# Shaping a minibinder for a Flavobacteriaceae carboxypeptidase-like protein

The target is a carboxypeptidase-like protein from Flavobacteriaceae, or possibly one domain of it: MKKNLLIKSVYYFVFLISYVTFSQERVIEGIVTNSKNENLDFVNIGIKNKNIGTITDEEGNFQLVINDKNKEDTLSFSYVGFGELNLRISDVINNDIKNFKLKEKSTELDEIVIHTKKKKEKELGTTSYVSMVAGYVRADNDKNKNIQEFAKELKIKKPSKILDLNINLFNVNVDTTSFRVNFYSIKDDLPFEKISSKNIIIEQNIENGWNSFDLEKFNLKFENPVFITLEYLPKTKDEEEPFRYSGQLLGKSITRSSSFGTWDIKKGISMSMYVTVEQ

The starting design is a 91-residue minibinder: MSELEKKLEKYRKWLKEIAGDYEPVFWLMESVAFELDEEGEEALKEFLKAFYKKDKEGAEKILNSDFSEEFKNVLRGFKKFLEELEEEKEQ

A model of the two together, with the target as the first chain:
Amino acid sequence: MKKNLLIKSVYYFVFLISYVTFSQERVIEGIVTNSKNENLDFVNIGIKNKNIGTITDEEGNFQLVINDKNKEDTLSFSYVGFGELNLRISDVINNDIKNFKLKEKSTELDEIVIHTKKKKEKELGTTSYVSMVAGYVRADNDKNKNIQEFAKELKIKKPSKILDLNINLFNVNVDTTSFRVNFYSIKDDLPFEKISSKNIIIEQNIENGWNSFDLEKFNLKFENPVFITLEYLPKTKDEEEPFRYSGQLLGKSITRSSSFGTWDIKKGISMSMYVTVEQ
Amino acid sequence: MSELEKKLEKYRKWLKEIAGDYEPVFWLMESVAFELDEEGEEALKEFLKAFYKKDKEGAEKILNSDFSEEFKNVLRGFKKFLEELEEEKEQ
């Protein structure tokens, strides 16, 4: 009777081991360069729609923690002004690929003519906040150094030049930090394809209250609705909550927390972020 | 566990009591998590419970309380949002 109980316990233990999924983490690392072997910083790297992503550092290096179940997925590299690089992860691993070269894109810039008889400034987006309503950049552990991206639909109905981007912040815990400003087409009320013509990276001090990012020198012109985004580019993986952002009642907020990640939509609250345009 | 994480875990438990798994209610509680003390959190909970129980007197008691006008305006905004969502369900 005792031997039979031990044998049954061994079978249950073996079956329990068989149901434990082997979740093995793997690190993909390397360096990203242009066609002239110059290092590219802040390249977006990830697995599309899996919320597994990172960015390159100032020297073009990256590390991406993945799960072995992702070996058949595609690793994507994106940088404004360059063609997207897509590689099967199993090929990267099996061929020990550590040097990733992006090819420059030839961009023809169409001139948008703004026919304005009266120049005036207009604010698009959320220009106010309620002090009790806020969002946050989570310090919860992404295994990777990853971005946070904040999106606002600009309901442009006539030719407009972008002058600035404004966001209301509080509980700011960092001094100088880097942001990228991006533009996307719209599909299903979400950011869709990146339509940025310039890689706009701004390093500046941020503080509590309204923070303004001057965009006038980039000569950004649009005739139709677009998404503008502010993308936080962390220097380290383990930064504590760098800031919080103010919100306003009603509307919606659209954010994501990974290179190539999915967009998270929350209704009933809009992010206190707006753009000044000249029309 | 951070102070925020503790608050959000508490709000998940409250959500189940108030509205089951209805995420829009959680989004509203999350949006004010940094700004409420315990007294404000309890008032928020009771206001949302009153909304879903159709307890007009309970809701009005909170809106007529000594809480700040800013807080009470937030609650009115939440009520308006939730009313719009309930109207969409009835169509």

None of these binders has been made or tested, so every structure and every effect on binding is a prediction.

The site combines a target loop, which carries S131, M132, A134 and Y136, with strands that supply R244, L249, L250, K266, K267 and I269. Helix 2 of the binder touches both parts, using W27, E30, S31, F34 and E35. Helix 5 meets the loop with E70 and F71, then reaches the strands with F78, K80 and F81. Throughout, residues numbered above 91 belong to the target and the rest to the binder. Each trial makes one or two swaps in the current lead, the best design so far.

## Around the target's M132 loop

In trial 1, F34I+E35L is predicted to be unfavorable for binding. In the starting design, these helix 2 neighbors touch different patches: F34 lies against the target's Y136 and R244, and E35 against M132. The variant has no reliable pose, so its contacts are unknown. Losing an aromatic ring beside a tyrosine and an arginine could be costly, but either swap may be responsible. Neither is kept.

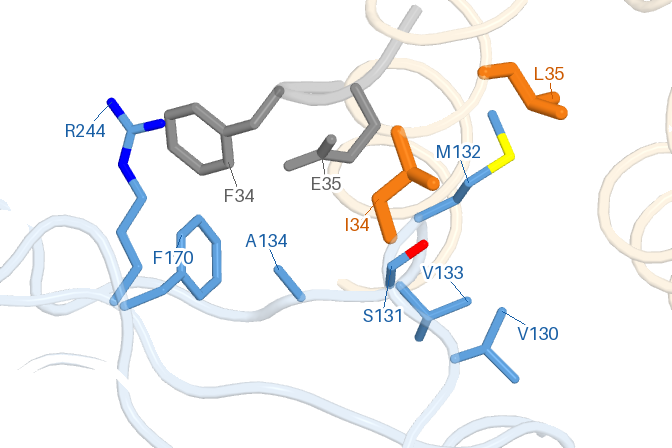
F34I+E35L laid onto the earlier pose near the target's M132, A134 and R244, with old side chains gray, new ones orange and target residues blue. These views use one predicted model apiece and draw its polar contacts as dashes; some don't hold up in repeat predictions, and the text doesn't count them.

Given E70F+F71D in trial 2, the model expects diminished binding. On helix 5, E70 hydrogen bonds to the target's S131 and to the backbone of S131 and M132, while both E70 and F71 rest against M132. The variant cannot be placed with confidence. Plausibly the chemistry is backwards, since phenylalanine cannot make those hydrogen bonds and aspartate puts a charge beside a greasy methionine. The starting design stays.

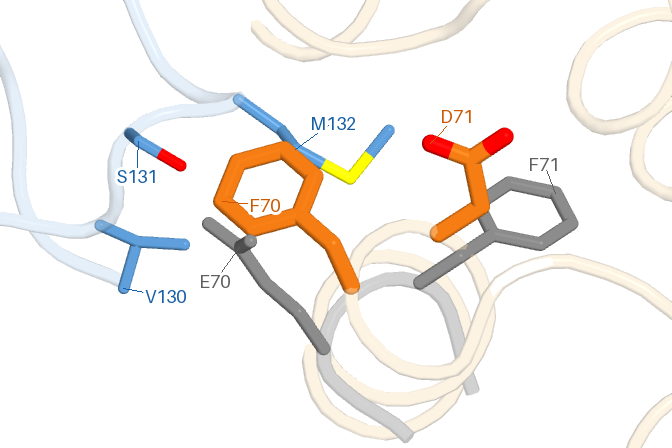
E70F+F71D laid onto the earlier pose, beside the target's V130, S131 and M132.

Trial 3 is L8N+E35I, and its predicted effect, judged against the current lead, is a reduction in binding. L8, on helix 1, only grazes the target's Y136, while E35 touches M132. No dependable pose emerges to explain the loss. A polar asparagine might unsettle the binder's own helix packing, or a branched isoleucine might fit poorly beside the loop. Both are dropped.

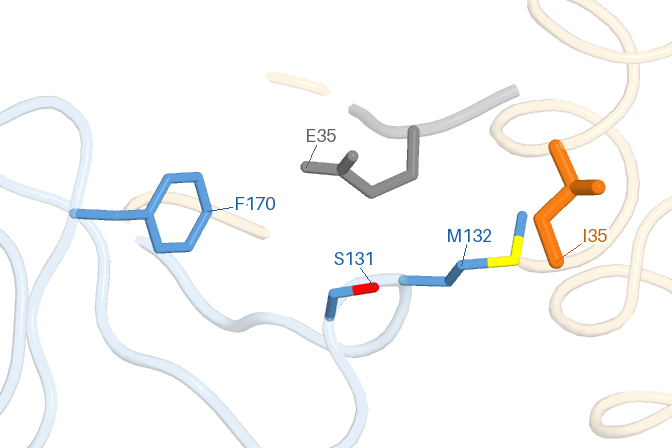
E35I laid onto the earlier pose, with the target's S131, M132 and F170.

## Between the loop and the strands

In trial 4, F81Y is roughly neutral for predicted binding. F81, on helix 5, lies against the target's K267 and G268, whereas the tyrosine contacts L250. Elsewhere, E70 gains contact with S131 but loses its hydrogen bonds to the loop backbone, and W27 parts from K266. The added hydroxyl seems to rearrange contacts for no net benefit, so the current lead keeps F81.

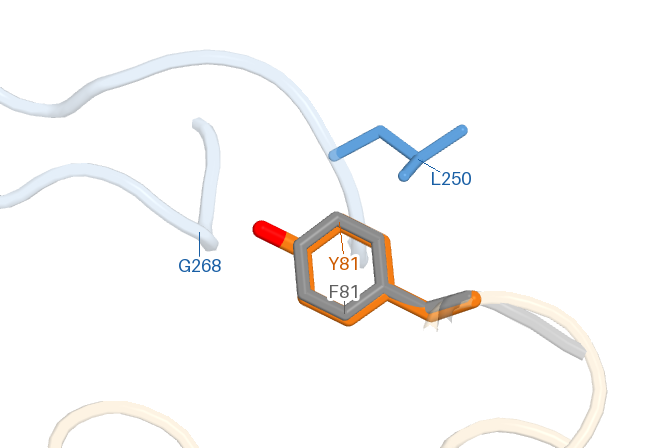
F81Y near the target's L250 and G268, with the old binder laid onto the new pose.

With E30D+F34A in trial 5, binding is expected to weaken. E30, on helix 2, leans on the target's Y136, hydrogen bonds to it and forms a salt bridge with K266, while F34 covers Y136 and R244. Aspartate keeps the charge with less reach, and alanine removes the ring. The variant's pose is uncertain, but shortening both side chains probably leaves Y136 poorly supported. The pair is set aside.

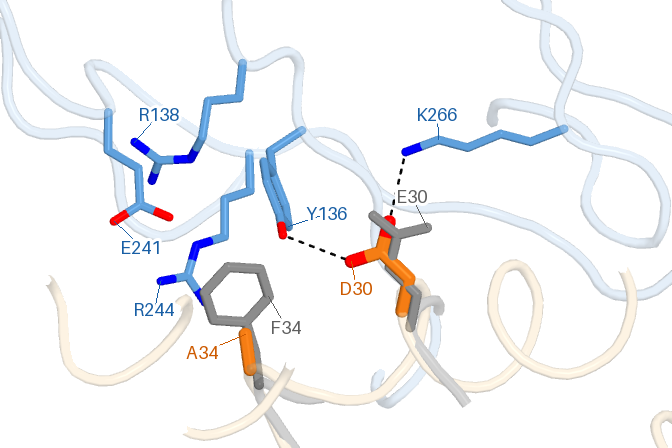
E30D+F34A with the target's Y136, R244 and K266.

The computed effect of E35K+F71P, trial 6, is a reduction in binding. Both original residues touch the target's M132, one from helix 2 and one from helix 5, and the variant finds no convincing pose. Lysine reverses a charge, and proline tends to disrupt helices because it lacks a backbone NH. Either could disturb the fit around M132, and the current lead is unchanged.

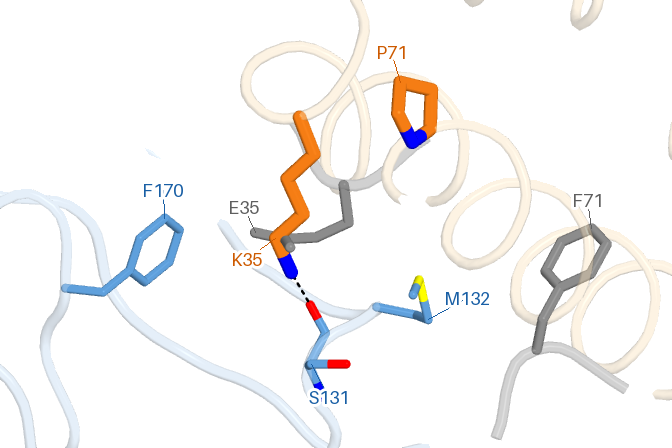
E35K+F71P with the target's S131, M132 and F170.

In trial 7, F81I is predicted to be strongly favorable for binding. Where phenylalanine touches the target's K267 and G268, isoleucine keeps G268 and settles against L249 and L250. Other binder residues join in: L28 meets I269, L85 meets K267, and E88 forms a salt bridge with K267. E70 does lose its hydrogen bond to the S131 backbone.

A compact aliphatic side chain appears to fit the two leucines better than either aromatic ring, perhaps letting the surrounding helices seat more closely. This variant becomes the current lead.

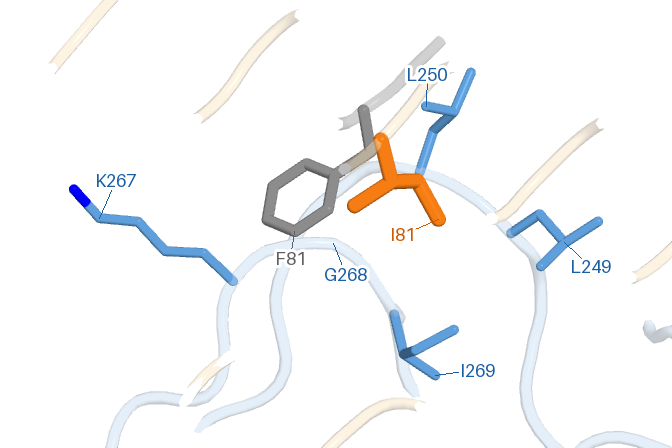
F81I among the target's L249, L250, K267, G268 and I269.

Given W27H+K80Q in trial 8, the model expects improved binding. On helix 2, W27 touches the target's K266 and K267, and the smaller histidine keeps only K266. On helix 5, K80 by now just brushes L250, whereas glutamine makes fuller contact. The E88 salt bridge to K267 disappears, so it seems dispensable. The gain could come from less bulk at 27, closer packing at 80, or both. The two swaps are carried forward.

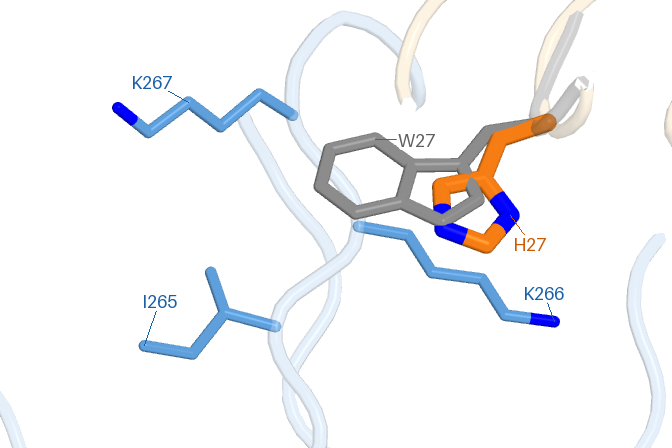
W27H beside the target's I265, K266 and K267.

## Side chains facing S131 and M132

Trial 9 is E35S, and its modelled effect on binding is an improvement over the current lead. Glutamate simply rests against the target's M132. Serine keeps that contact and adds a hydrogen bond to the M132 backbone. A short side chain with a hydroxyl seems well matched to a loop this close, which may also bear on the earlier pairs containing leucine, isoleucine or lysine here. S35 joins the current lead.

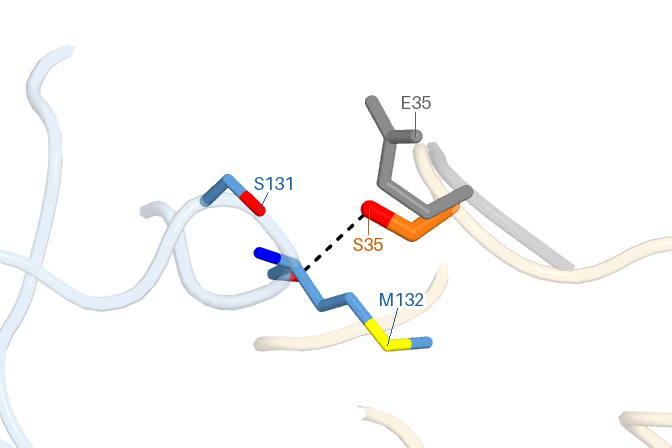
E35S next to the target's S131 and M132.

In trial 10, E30Y+S35W is predicted to be highly unfavorable for binding. Tyrosine cannot reproduce E30's salt bridge to the target's K266, and tryptophan replaces the small hydroxyl that bonds to the M132 backbone with a bulky ring system. Crowding is a reasonable guess, though without a trustworthy pose the contacts cannot confirm it. Neither swap is kept.

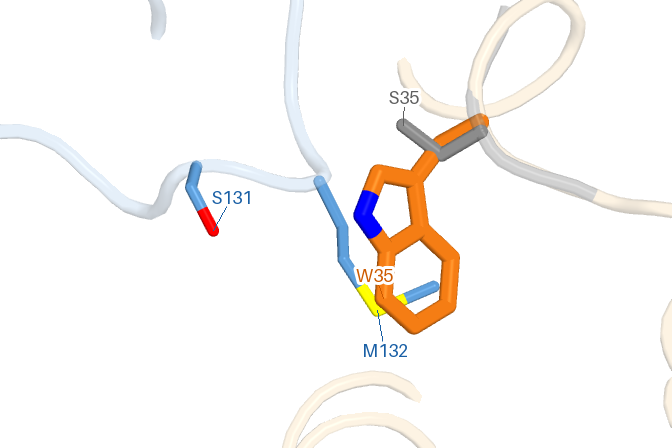
S35W laid onto the earlier pose, beside the target's S131 and M132.

With E70Y in trial 11, the model expects greatly diminished binding. In the current lead, E70 hydrogen bonds to the target's S131 and lies against M132. Tyrosine does both, and also touches V130 and S131 and bonds to the S131 backbone. These local contacts do not explain the loss. The binder's E5 does end up near the like-charged D140 of the target, which may contribute. E70 stays, a reminder that more contacts need not mean a better design.

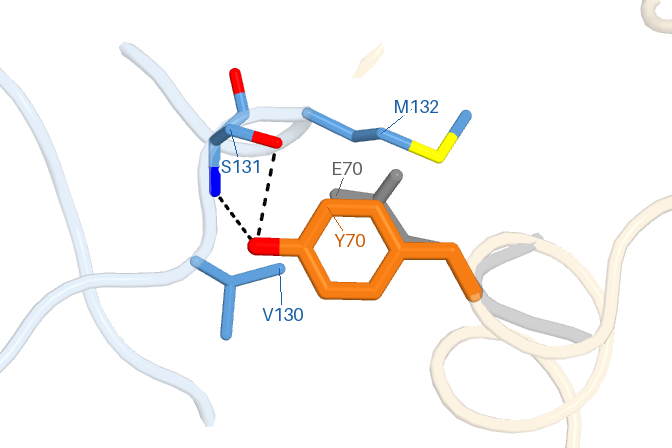
E70Y with the target's V130, S131 and M132.

The predicted effect of E70S, trial 12, is a reduction in binding. Serine loses glutamate's hydrogen bond to the target's S131 and scarcely reaches M132. The side chain that suits position 35 is probably too short to engage the same loop from helix 5, and the swap is dropped.

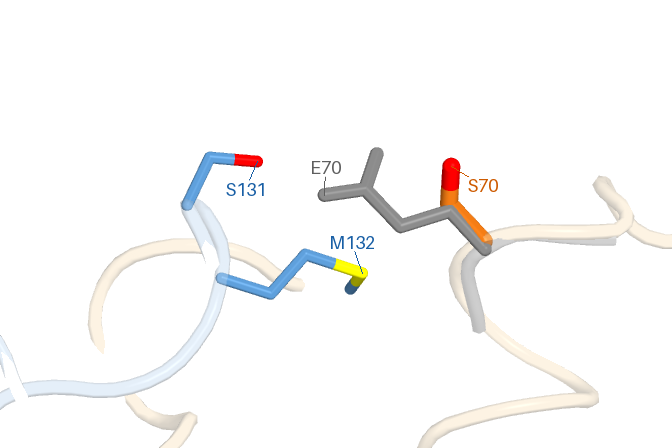
E70S with the target's S131 and M132.

In trial 13, E70I is computed to be very unfavorable for binding. Isoleucine still touches the target's M132 but cannot hydrogen bond to S131. Contacts also vanish farther away, between L28 and I269, Q80 and L250, and L85 and K267, which suggests that the binder shifts as a whole. The current lead keeps glutamate, whose mix of reach, flexibility and charge may be what tyrosine, serine and isoleucine each fail to match.

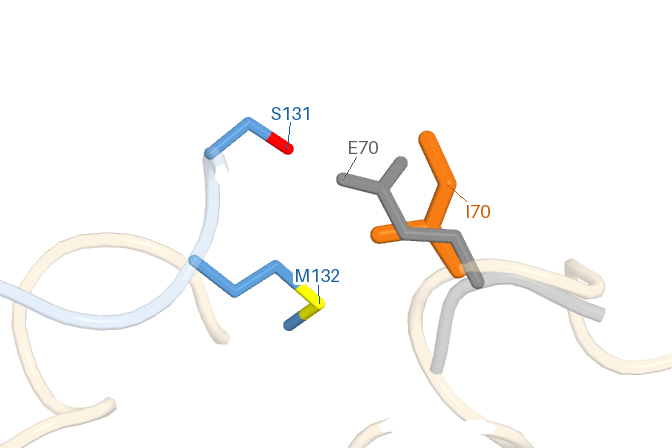
E70I with the target's S131 and M132.

## Along the strands at L250 and K266

Given Q80R in trial 14, the model expects essentially unaltered binding. Arginine lies against the target's L250 just as glutamine does. The contact probably uses the methylene groups that both share, with the charge at the tip mattering little. Q80 stays.

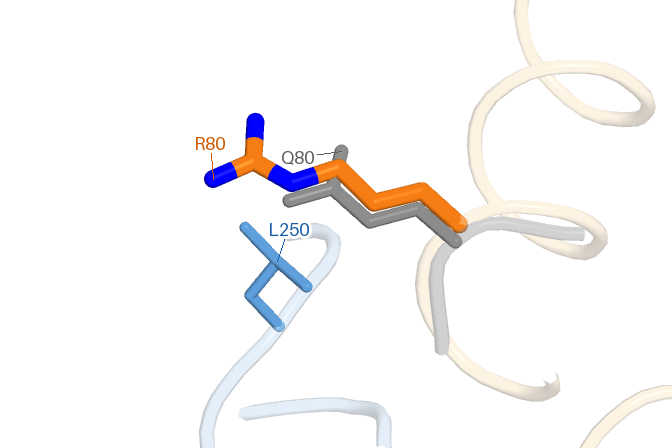
Q80R beside the target's L250.

Trial 15 is H27R+I81Y, and its predicted effect is a large reduction in binding. In the current lead, H27 touches the target's K266, and I81 fits against L249, L250 and G268. The variant has no reliable pose. Arginine may be repelled by K266, and tyrosine probably surrenders isoleucine's advantage, having only matched phenylalanine in trial 4. Their shares cannot be separated, and neither is kept.

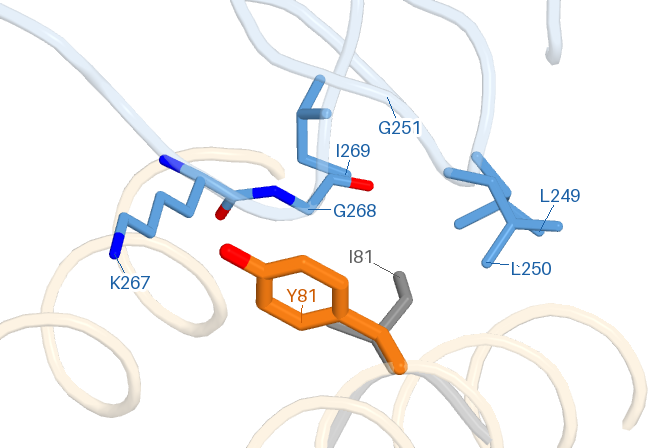
I81Y laid onto the earlier pose, among the target's L249, L250, K267 and G268.

## What the loop and strands ask of a binder

The best design carries W27H+E35S+K80Q+F81I and is predicted to bind far better than the start, with a confidently modelled interface.

Its sequence is: MSELEKKLEKYRKWLKEIAGDYEPVFHLMESVAFSLDEEGEEALKEFLKAFYKKDKEGAEKILNSDFSEEFKNVLRGFKQILEELEEEKEQ

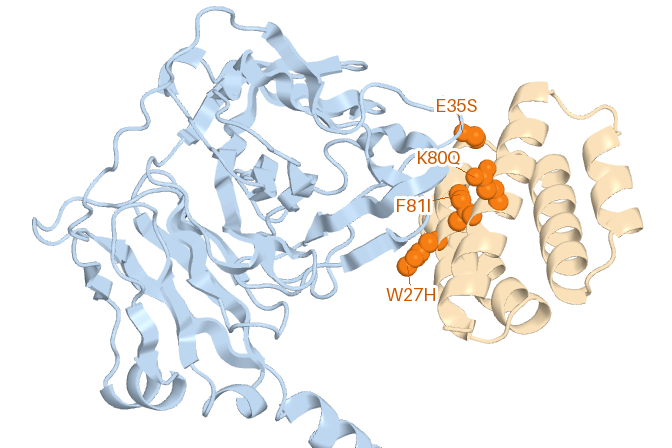
The whole final complex, with the target pale blue, the binder pale orange and side chains that differ from the start as orange spheres.

At the target's S131 and M132, the predictions favor well-placed hydrogen bonds amid nonpolar packing: a small serine at binder position 35 and a glutamate at 70, with F71 and V74 against the methionine. Around the target's Y136, they favor keeping E30, which also pairs with K266, and the aromatic F34, though both are only ever changed in paired swaps. The binder's S31 adds a backbone hydrogen bond to A134 and is never varied.

On the strands, the clearest preference is for a compact aliphatic side chain at 81, with isoleucine against the target's L249 and L250. The binder's L28, F78 and L85 extend the packing over the strands. Histidine at 27 and glutamine at 80 are favored as a pair, and 80 accepts arginine too.

The predictions argue against an aromatic ring at 81 and against tyrosine, serine or isoleucine at 70. More tentatively, since the evidence comes from paired swaps, they also discourage bulky side chains at 35, aspartate or proline at 71, and arginine at 27.